The surface this nanobody covers is a mostly helical patch of a bacterial protein, where exposed leucines, a methionine and a tryptophan lie among polar and charged side chains. The target is a methylated-DNA-[protein]-cysteine S-methyltransferase DNA binding domain-containing protein, possibly just one domain of it.

Target sequence: MTETTQRIIEQILAVPKGKVSTYRDIAARAGLPNGARQTVMVLHSMSEKYSLPWYRIIRSNGTIALEGEGRELQISLLRTEGVKVSRQGRIDLNKYLVKN

Starting nanobody: EVQLQASGGGLVQAGGSLRLSCAASGRTSDFYRMAWFRQAPGKEREFVTAIGWRSPRPSYTDSVKGRFTISRDNAKNTVYLEMNSLKPEDTAVYYCATYDLELYPDGTGLSLKVYWGQGTQVTVSS

Predicted starting complex, target first:
């Protein structure tokens, strides 16, 4: 596993319960500016092995990327942690985004 | 392909116990997690607990922590939910689910493959 992948995993794991982060912010904190795609790839390949809170990672515009039943599942997981999610899949980043 | 069968619901007095089972038909190695959700009348479906197929670390919603225990029997492809110290607010239809994380074809985000079981009614009387 590369050092970059390890850093991305660490940043994902650092997102606390009841908060969210973005694919881009995770990558940037791991040293990859404009690396949102790398965050997606790590979430896909490593979430089971490392028990990553994949559902806490959303788009930079405050929306959930998933569609269909997967979207409903992510929303349910977030709401269980006390994160408000609108019917349109929007999250108030001022309230729930992990700070710097 | 996966099919899930939940069972073990019933009517119980407050303070009582029930054990739910969720039996899977299909390969459990395709599952990311096995989870229990519940839905009370007029409310949104909510997460209760989950356990990983390969990683046995359970997670629980706060309202059930300490009262509910999730476990699995990989030989039987079955997940159990032991519910103790039941309260009237636990009254709901309980659903088991399994899901796997996938990429969208264009790699722009995650996709999920979700399988839901039929629900089993749990009613807790005061």
């Amino acid at each position: 596993m590369t050092e970059t992948t390890q850093r991305i995993i660490e940043q994902i794991l650092a997102v606390p319960k009841g908060k969210v982060s973005t694919y881009r912010d995770i990558a940037a904190r791991a040293g990859l500016p404009n690396g949102a795609r790398q965050t997606v790839m790590v979430l896909h390949s490593m979430s089971e092995k490392y028990s990553l809170p994949w559902y806490r990672i959303i788009r930079s515009n405050g929306t959930i990327a998933l569609e269909g039943e997967g979207r409903e599942l992510q929303i349910s997981l977030l709401r269980t942690e006390g994160v408000k999610v609108s019917r349109q899949g929007r999250i108030d980043l001022n309230k729930y985004l992990v700070k710097n | 392909e996966v099919q899930l069968q939940a069972s073990g619901g019933g009517l119980v007095q407050a303070g009582g116990s029930l054990r739910l089972s969720c039996a899977a038909s299909g390969r459990t190695s395709d599952f990311y997690r096995m989870a229990w959700f519940r839905q009370a009348p007029g409310k949104e479906r909510e997460f209760v607990t989950a356990i990983g197929w390969r990683s046995p670390r359970p997670s629980y919603t706060d309202s059930v922590k300490g009262r509910f225990t999730i476990s699995r029997d990989n030989a039987k492809n079955t997940v159990y939910l032991e519910m103790n110290s039941l309260k009237p607010e636990d009254t709901a239809v309980y659903y088991c689910a399994t899901y796997d994380l996938e990429l969208y074809p264009d790699g722009t985000g995650l996709s999920l493959k979700v399988y839901w079981g039929q629900g089993t009614q749990v009613t807790v009387s005061s």

All structures and binding changes here are computed predictions, not experimental observations. Numbering is sequential along each chain.

At the start, the binder's CDR3 loop makes most of the contacts: Y99, L101 and L112 gather around target W54, while L103 and L110 meet target H44. Framework F47 rests on target L77 and T80. Each step alters the baseline, the best design so far, and its substitutions are kept only where stated.

## Step 1: Along CDR3

What does L103I/D106A/L112F do?

Result: The design ranks far lower. In the baseline, L103 lies against target M41 and H44, D106 grazes target R37, and L112 nestles among target W54, L66, G70 and L73. Phenylalanine may be too bulky for that hollow, but the variant has no reliable pose to show which substitution is responsible.

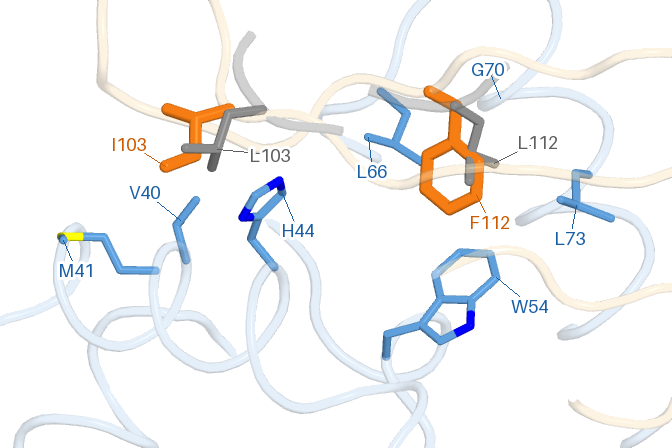
L112F and L103I near target M41, H44, W54 and L73, with old side chains gray, new ones orange and target residues blue. Dashes in these pictures mark polar contacts in a single prediction; the text counts only contacts that most of the models share.

## Step 2: Polar groups in CDR3

How does Y99R/G107E/V114S fare?

Result: It is predicted to bind much worse, and its placement is uncertain. Beforehand, Y99 covers target W54 and L73, the G107 backbone hydrogen-bonds to target R37, and V114 touches target E69. Trading an aromatic ring for a charge plausibly spoils nonpolar packing, though all three substitutions could contribute.

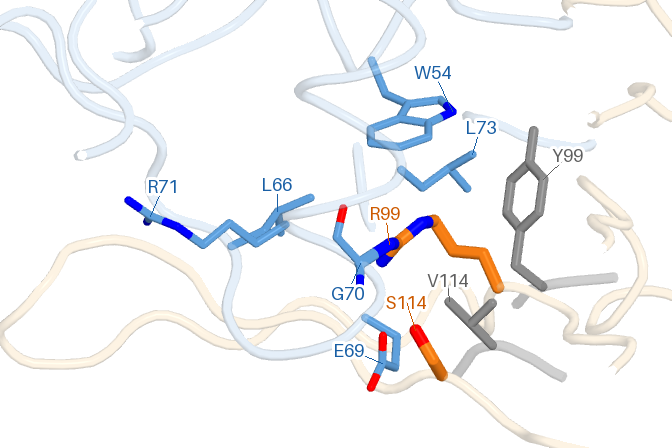
Y99R and V114S beside target W54, E69 and L73.

## Step 3: Positions 99 and 106

What happens with Y99R/D106Y in CDR3?

Result: This pair scores far below the baseline, with no dependable pose. D106 has little contact to lose, whereas Y99 sits on target W54 and L73. Arginine at 99 is common to this step and the previous one, making it the likelier cause.

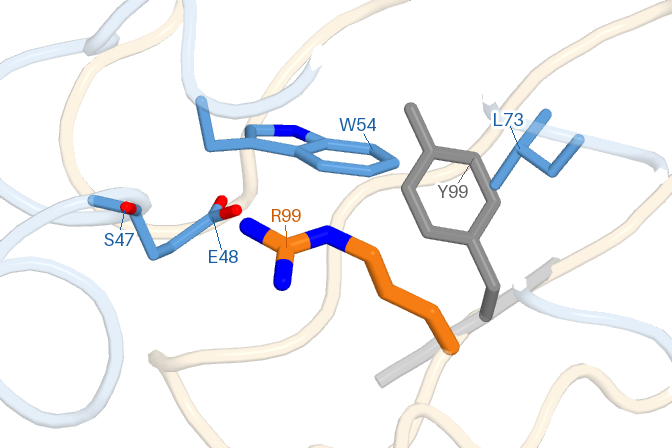
Y99R with target S47, E48, W54 and L73.

## Step 4: Two asparagines

Does Y32N/G107N change the prediction?

Result: The pair is predicted to be harmless but no real help. In CDR1, Y32 leans on target S47 and E48, while the smaller N32 only brushes the latter. N107 retains the hydrogen bond to target R37, which uses the binder's backbone and so need not depend on glycine.

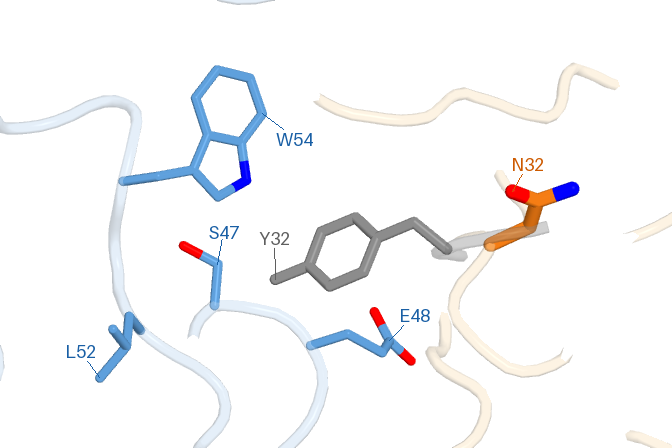
Y32N near target S47 and E48.

## Step 5: CDR2 and position 114

What follows from G52N/R54L/V114L?

Result: The design ranks higher and becomes the baseline. In CDR2, R54 only skims target E48, but L54 settles against target S51, L52, P53 and Y55. N52 adds a faint touch on target Y55, and L114 keeps valine's contact with target E69.

The pose shifts, bringing binder W53 onto target S47 and binder S59 onto target T80. Binder F47 loses its backbone hydrogen bond to target S76, and target K17 exchanges a salt bridge with binder D62 for the nearby like charge of binder R57. Leucine's fit to a partly nonpolar patch may outweigh these costs, but its effect is not isolated.

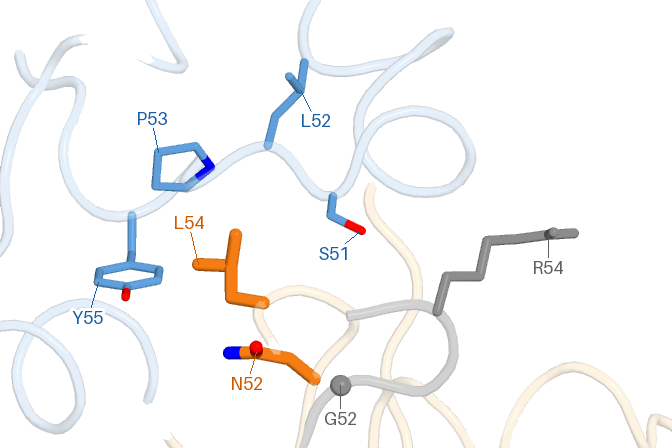
R54L and G52N by target S51, L52, P53 and Y55, with the old binder laid onto the new pose.

## Step 6: Positions 107 and 112

How does CDR3 respond to G107W/L112R?

Result: Predicted binding is far worse, and no clear pose emerges. G107 lightly touches target R37 and V40 in the baseline, and tryptophan adds considerable bulk there. Arginine would put a charge where L112 meets target W54, L66, G70 and L73, probably a poor match for such nonpolar surroundings.

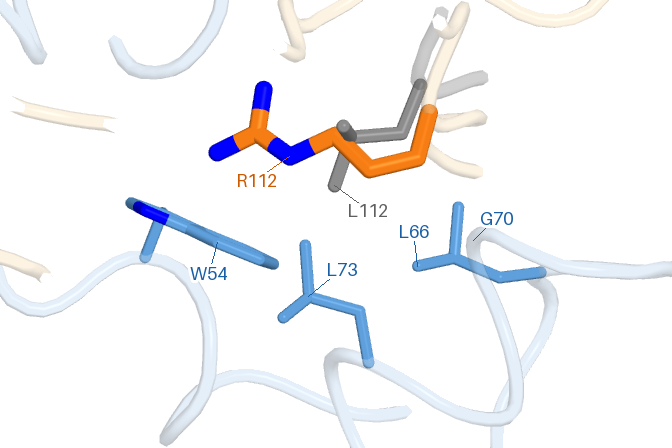
L112R among target W54, L66, G70 and L73.

## Step 7: Positions 99, 109 and 110

Where does Y99F/G109T/L110W rank?

Result: It ranks much lower, without a trustworthy pose. Baseline L110 fits against target V40, L43 and H44, where tryptophan may lack room. The substitutions also remove the hydroxyl from Y99 and add a side chain at 109 near target V40, so the cause remains open.

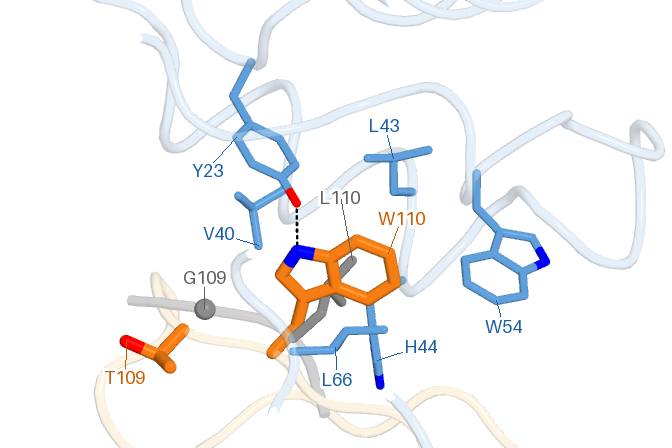
L110W and G109T near target V40, L43 and H44.

## Step 8: Position 53

What does W53G do alone in CDR2?

Result: It scores far above the baseline and is carried forward. W53 contacts target S47, E48, S51 and W54, whereas glycine scarcely reaches the surface. However, neighboring binder N52 now hydrogen-bonds to target S51, W54 and the backbone of target L52. Binder L54 gives up packing on target S51 and P53, and binder R57 is no longer close to target K17.

Removing the large ring probably lets the loop seat its polar groups better. A side chain with many contacts can still hinder its neighbors.

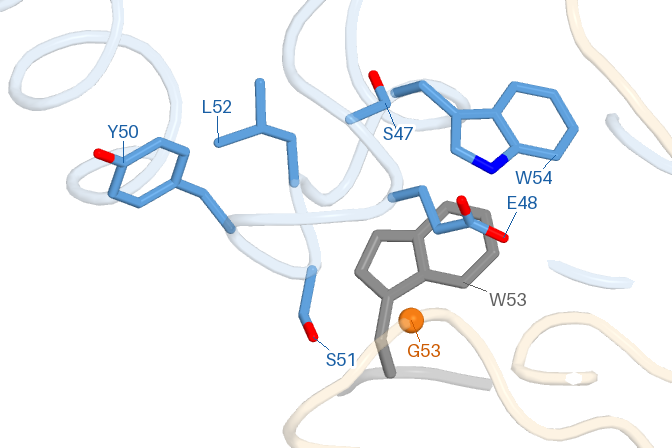
W53G beside target S47, E48, S51 and W54.

## Step 9: Positions 32 and 111

What is the effect of Y32F/S111N?

Result: The ranking stays about level. F32 makes less contact with target E48 than tyrosine does. In CDR3, S111 just grazes target L66, while N111 lies against target L66 and E67 and hydrogen-bonds to the latter's backbone. The changes may offset each other, or both may matter little.

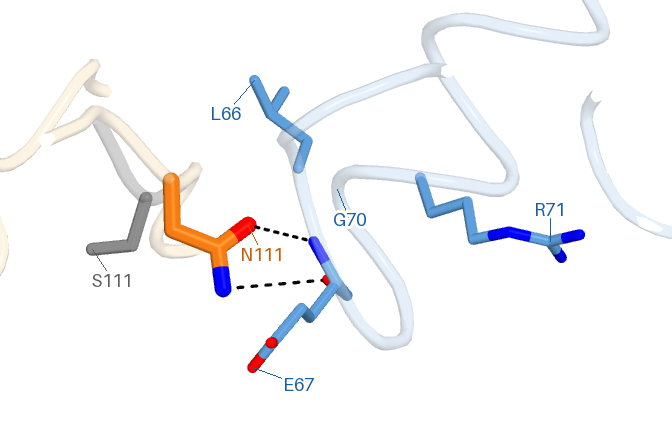
S111N near target L66 and E67.

## Step 10: Positions 108 and 110

How does T108F/L110R in CDR3 compare?

Result: The pair is predicted to be very harmful, leaving the binder's position unresolved. Baseline T108 only brushes target R37 and V40, while L110 presses on target V40, L43 and H44. A charge probably suits that largely nonpolar patch poorly, although the added phenylalanine could also disturb the loop.

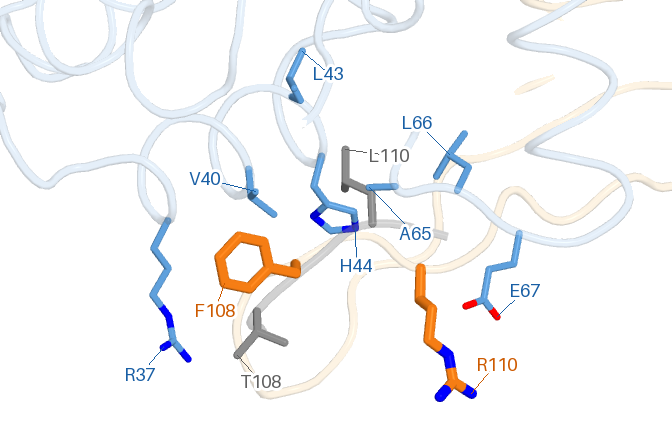
L110R and T108F near target R37, V40, L43 and H44, with the variant laid onto the earlier pose.

## Step 11: Positions 107 and 114

What comes of G107A/L114Y?

Result: The design scores well below the baseline and cannot be placed reliably. G107 sits lightly by target R37 and V40, and L114 rests on target E69. Since an earlier baseline tolerates asparagine at 107, crowding by tyrosine at 114 seems the likelier explanation.

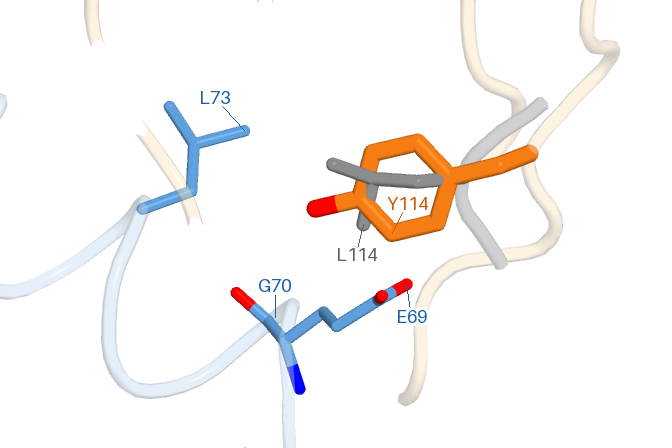
L114Y beside target E69, G70 and L73.

## Step 12: Position 111

What does S111N do by itself?

Result: It is predicted to bind about as well as the baseline. Asparagine replaces serine's slight touch on target L66 with packing on target E67 and a hydrogen bond to its backbone. That bond may merely repay the cost of taking both partners out of water.

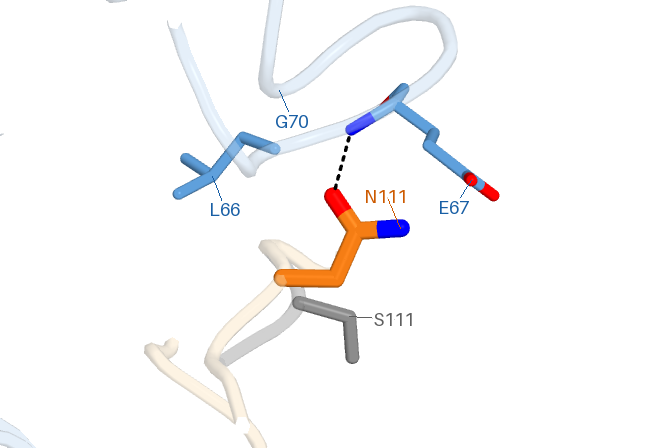
S111N with target L66, E67 and G70.

## Step 13: CDR1 and CDR3

How does Y32N/Y99P/L101D perform?

Result: It ranks far lower, in a shifted pose. Y99 and L101 both lie on target W54, but P99 keeps only target L73 and D101 merely skims target H44. N32 hardly reaches target E48. Binder N52 and L54 lose backbone hydrogen bonds to target S51 and E48, respectively.

New contacts, including binder Y104 on target H44 and binder L110 on target Y23, apparently cannot compensate. Lost packing around target W54 is a plausible cause, and proline may also distort the loop.

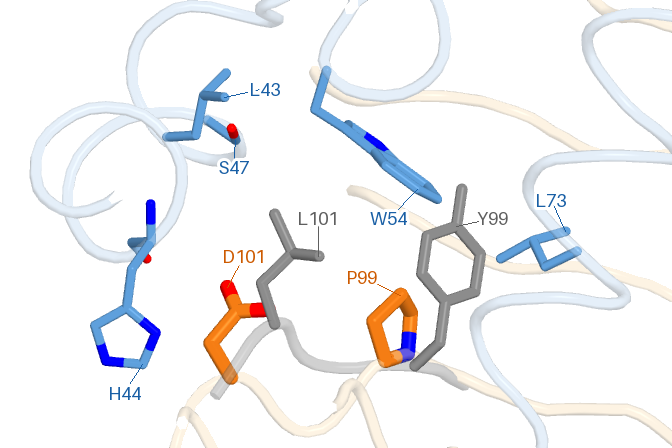
L101D and Y99P near target H44, W54 and L73.

## Step 14: Two branched side chains

Does G109T/L112I in CDR3 move the ranking?

Result: It scores roughly level with the baseline. T109 has no steady contact where glycine grazes target V40. I112 keeps target W54, L66 and G70 but loses target L73, suggesting that the hollow accepts another aliphatic residue of leucine's size. Tolerance of G109T also points toward L110W or Y99F as the trouble in step 7.

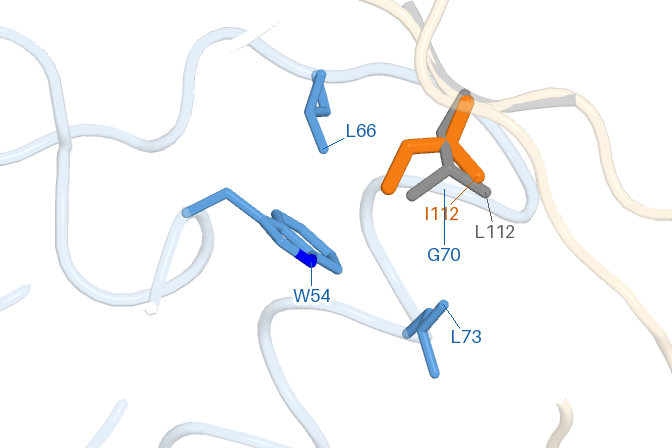
L112I among target W54, L66, G70 and L73.

## Step 15: Positions 55 and 57

What happens with S55R/R57I in CDR2?

Result: The design is predicted to bind better and becomes the baseline. R55 keeps serine's backbone hydrogen bond to target S51, and neither residue at 57 has a steady contact. Binder Y99 gains a hydrogen bond to target W54, while binder N52 loses those to target S51 and W54. These contacts do not clearly explain the gain.

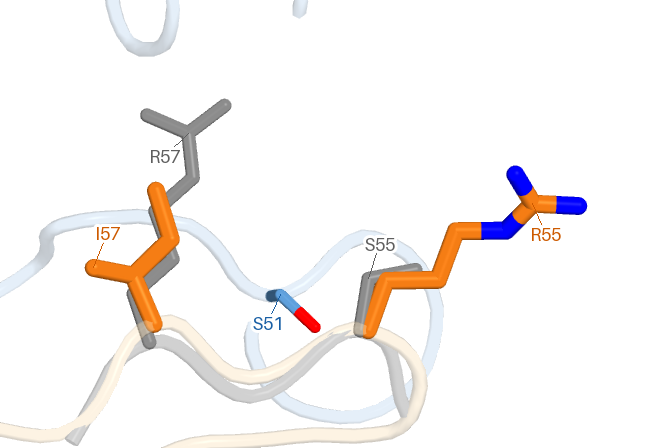
S55R and R57I with target S51.

## Step 16: Positions 54 and 111

Where does L54M/S111N stand?

Result: It ranks about the same. M54 preserves leucine's backbone hydrogen bonds to target E48 and S51 and adds contact with target K49, while N111 again bonds to target E67. Position 54 may now work largely through its backbone, so either nonpolar side chain serves.

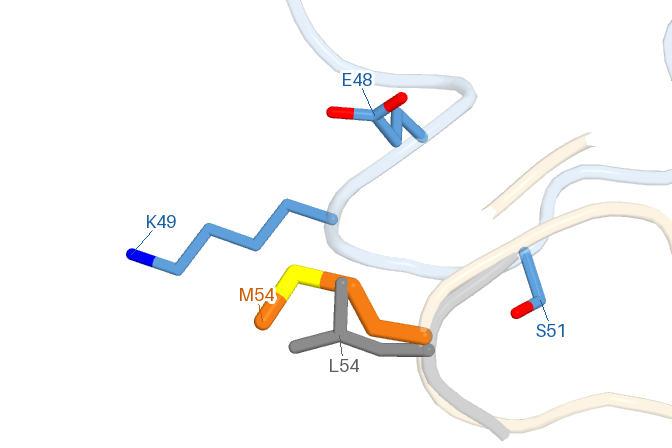
L54M beside target E48, K49 and S51.

## Step 17: CDR1 and CDR2

What does R33N/P56G do?

Result: The pair is predicted to be helpful and is kept. N33 gives up arginine's packing and salt bridge with target E48, and G56, like proline, only brushes target S51. Binder N52 regains its hydrogen bonds to target S51 and W54, and binder R55 now rests against target S51. Hydrogen bonds from binder Y99 to target W54 and from the binder's D106 backbone to target R37 disappear. A more flexible CDR2 may settle better, but either substitution could be responsible.

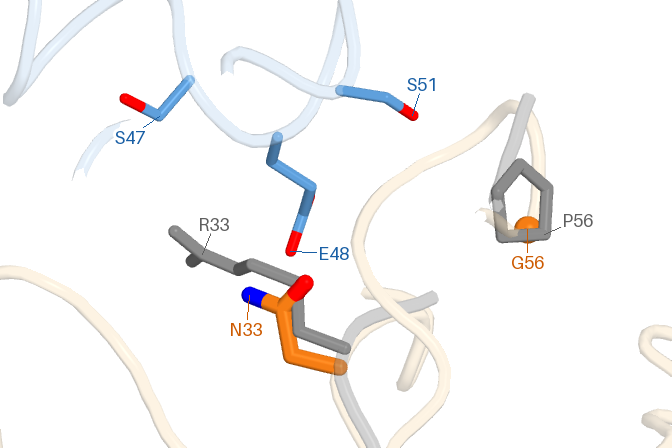
R33N and P56G near target S47, E48 and S51.

## What this target wants

The best design carries R33N/G52N/W53G/R54L/S55R/P56G/R57I/V114L. It ranks far higher than the start, with a confidently predicted interface.

Final sequence: EVQLQASGGGLVQAGGSLRLSCAASGRTSDFYNMAWFRQAPGKEREFVTAINGLRGIPSYTDSVKGRFTISRDNAKNTVYLEMNSLKPEDTAVYYCATYDLELYPDGTGLSLKLYWGQGTQVTVSS

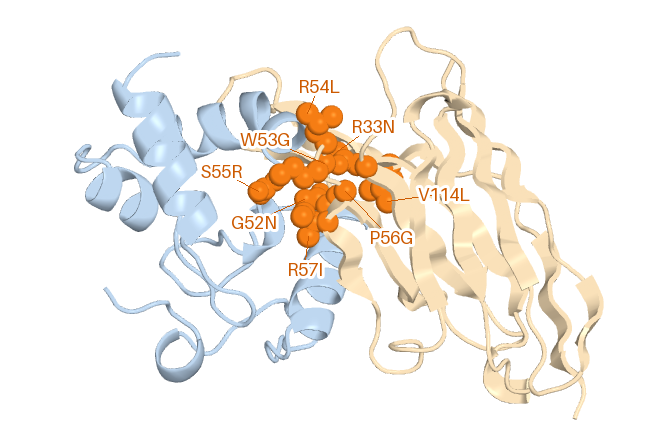
The whole final complex, with the target pale blue, the binder pale orange and side chains that differ from the start as orange spheres.

The predictions favor a nonpolar CDR3 core: Y99 and L101 on target W54, L103 on target M41 and H44, and L110 on target V40, L43 and H44. Leucine or isoleucine suits binder position 112, beside target W54 and L66. Around this core, framework F47 covers target L73, S76, L77 and T80, while target E69 meets binder L114, hydrogen-bonds to binder W116 and forms a salt bridge with binder R45.

In CDR2, they favor hydrogen bonding along the target stretch from E48 to W54, with binder asparagine at 52, glycine at 53, leucine or methionine at 54 and arginine at 55. Only W53G has a predicted gain shown on its own. Binder positions 32 and 111 appear permissive.

The predictions argue against charges at binder positions 99, 101, 110 and 112, aromatic rings at 110, 112 and 114, proline at 99 and tryptophan at 53. All but the last are inferred from combined substitutions. Overall, they favor preserving the close nonpolar fit of CDR3 while giving the CDR2 backbone room to reach the target.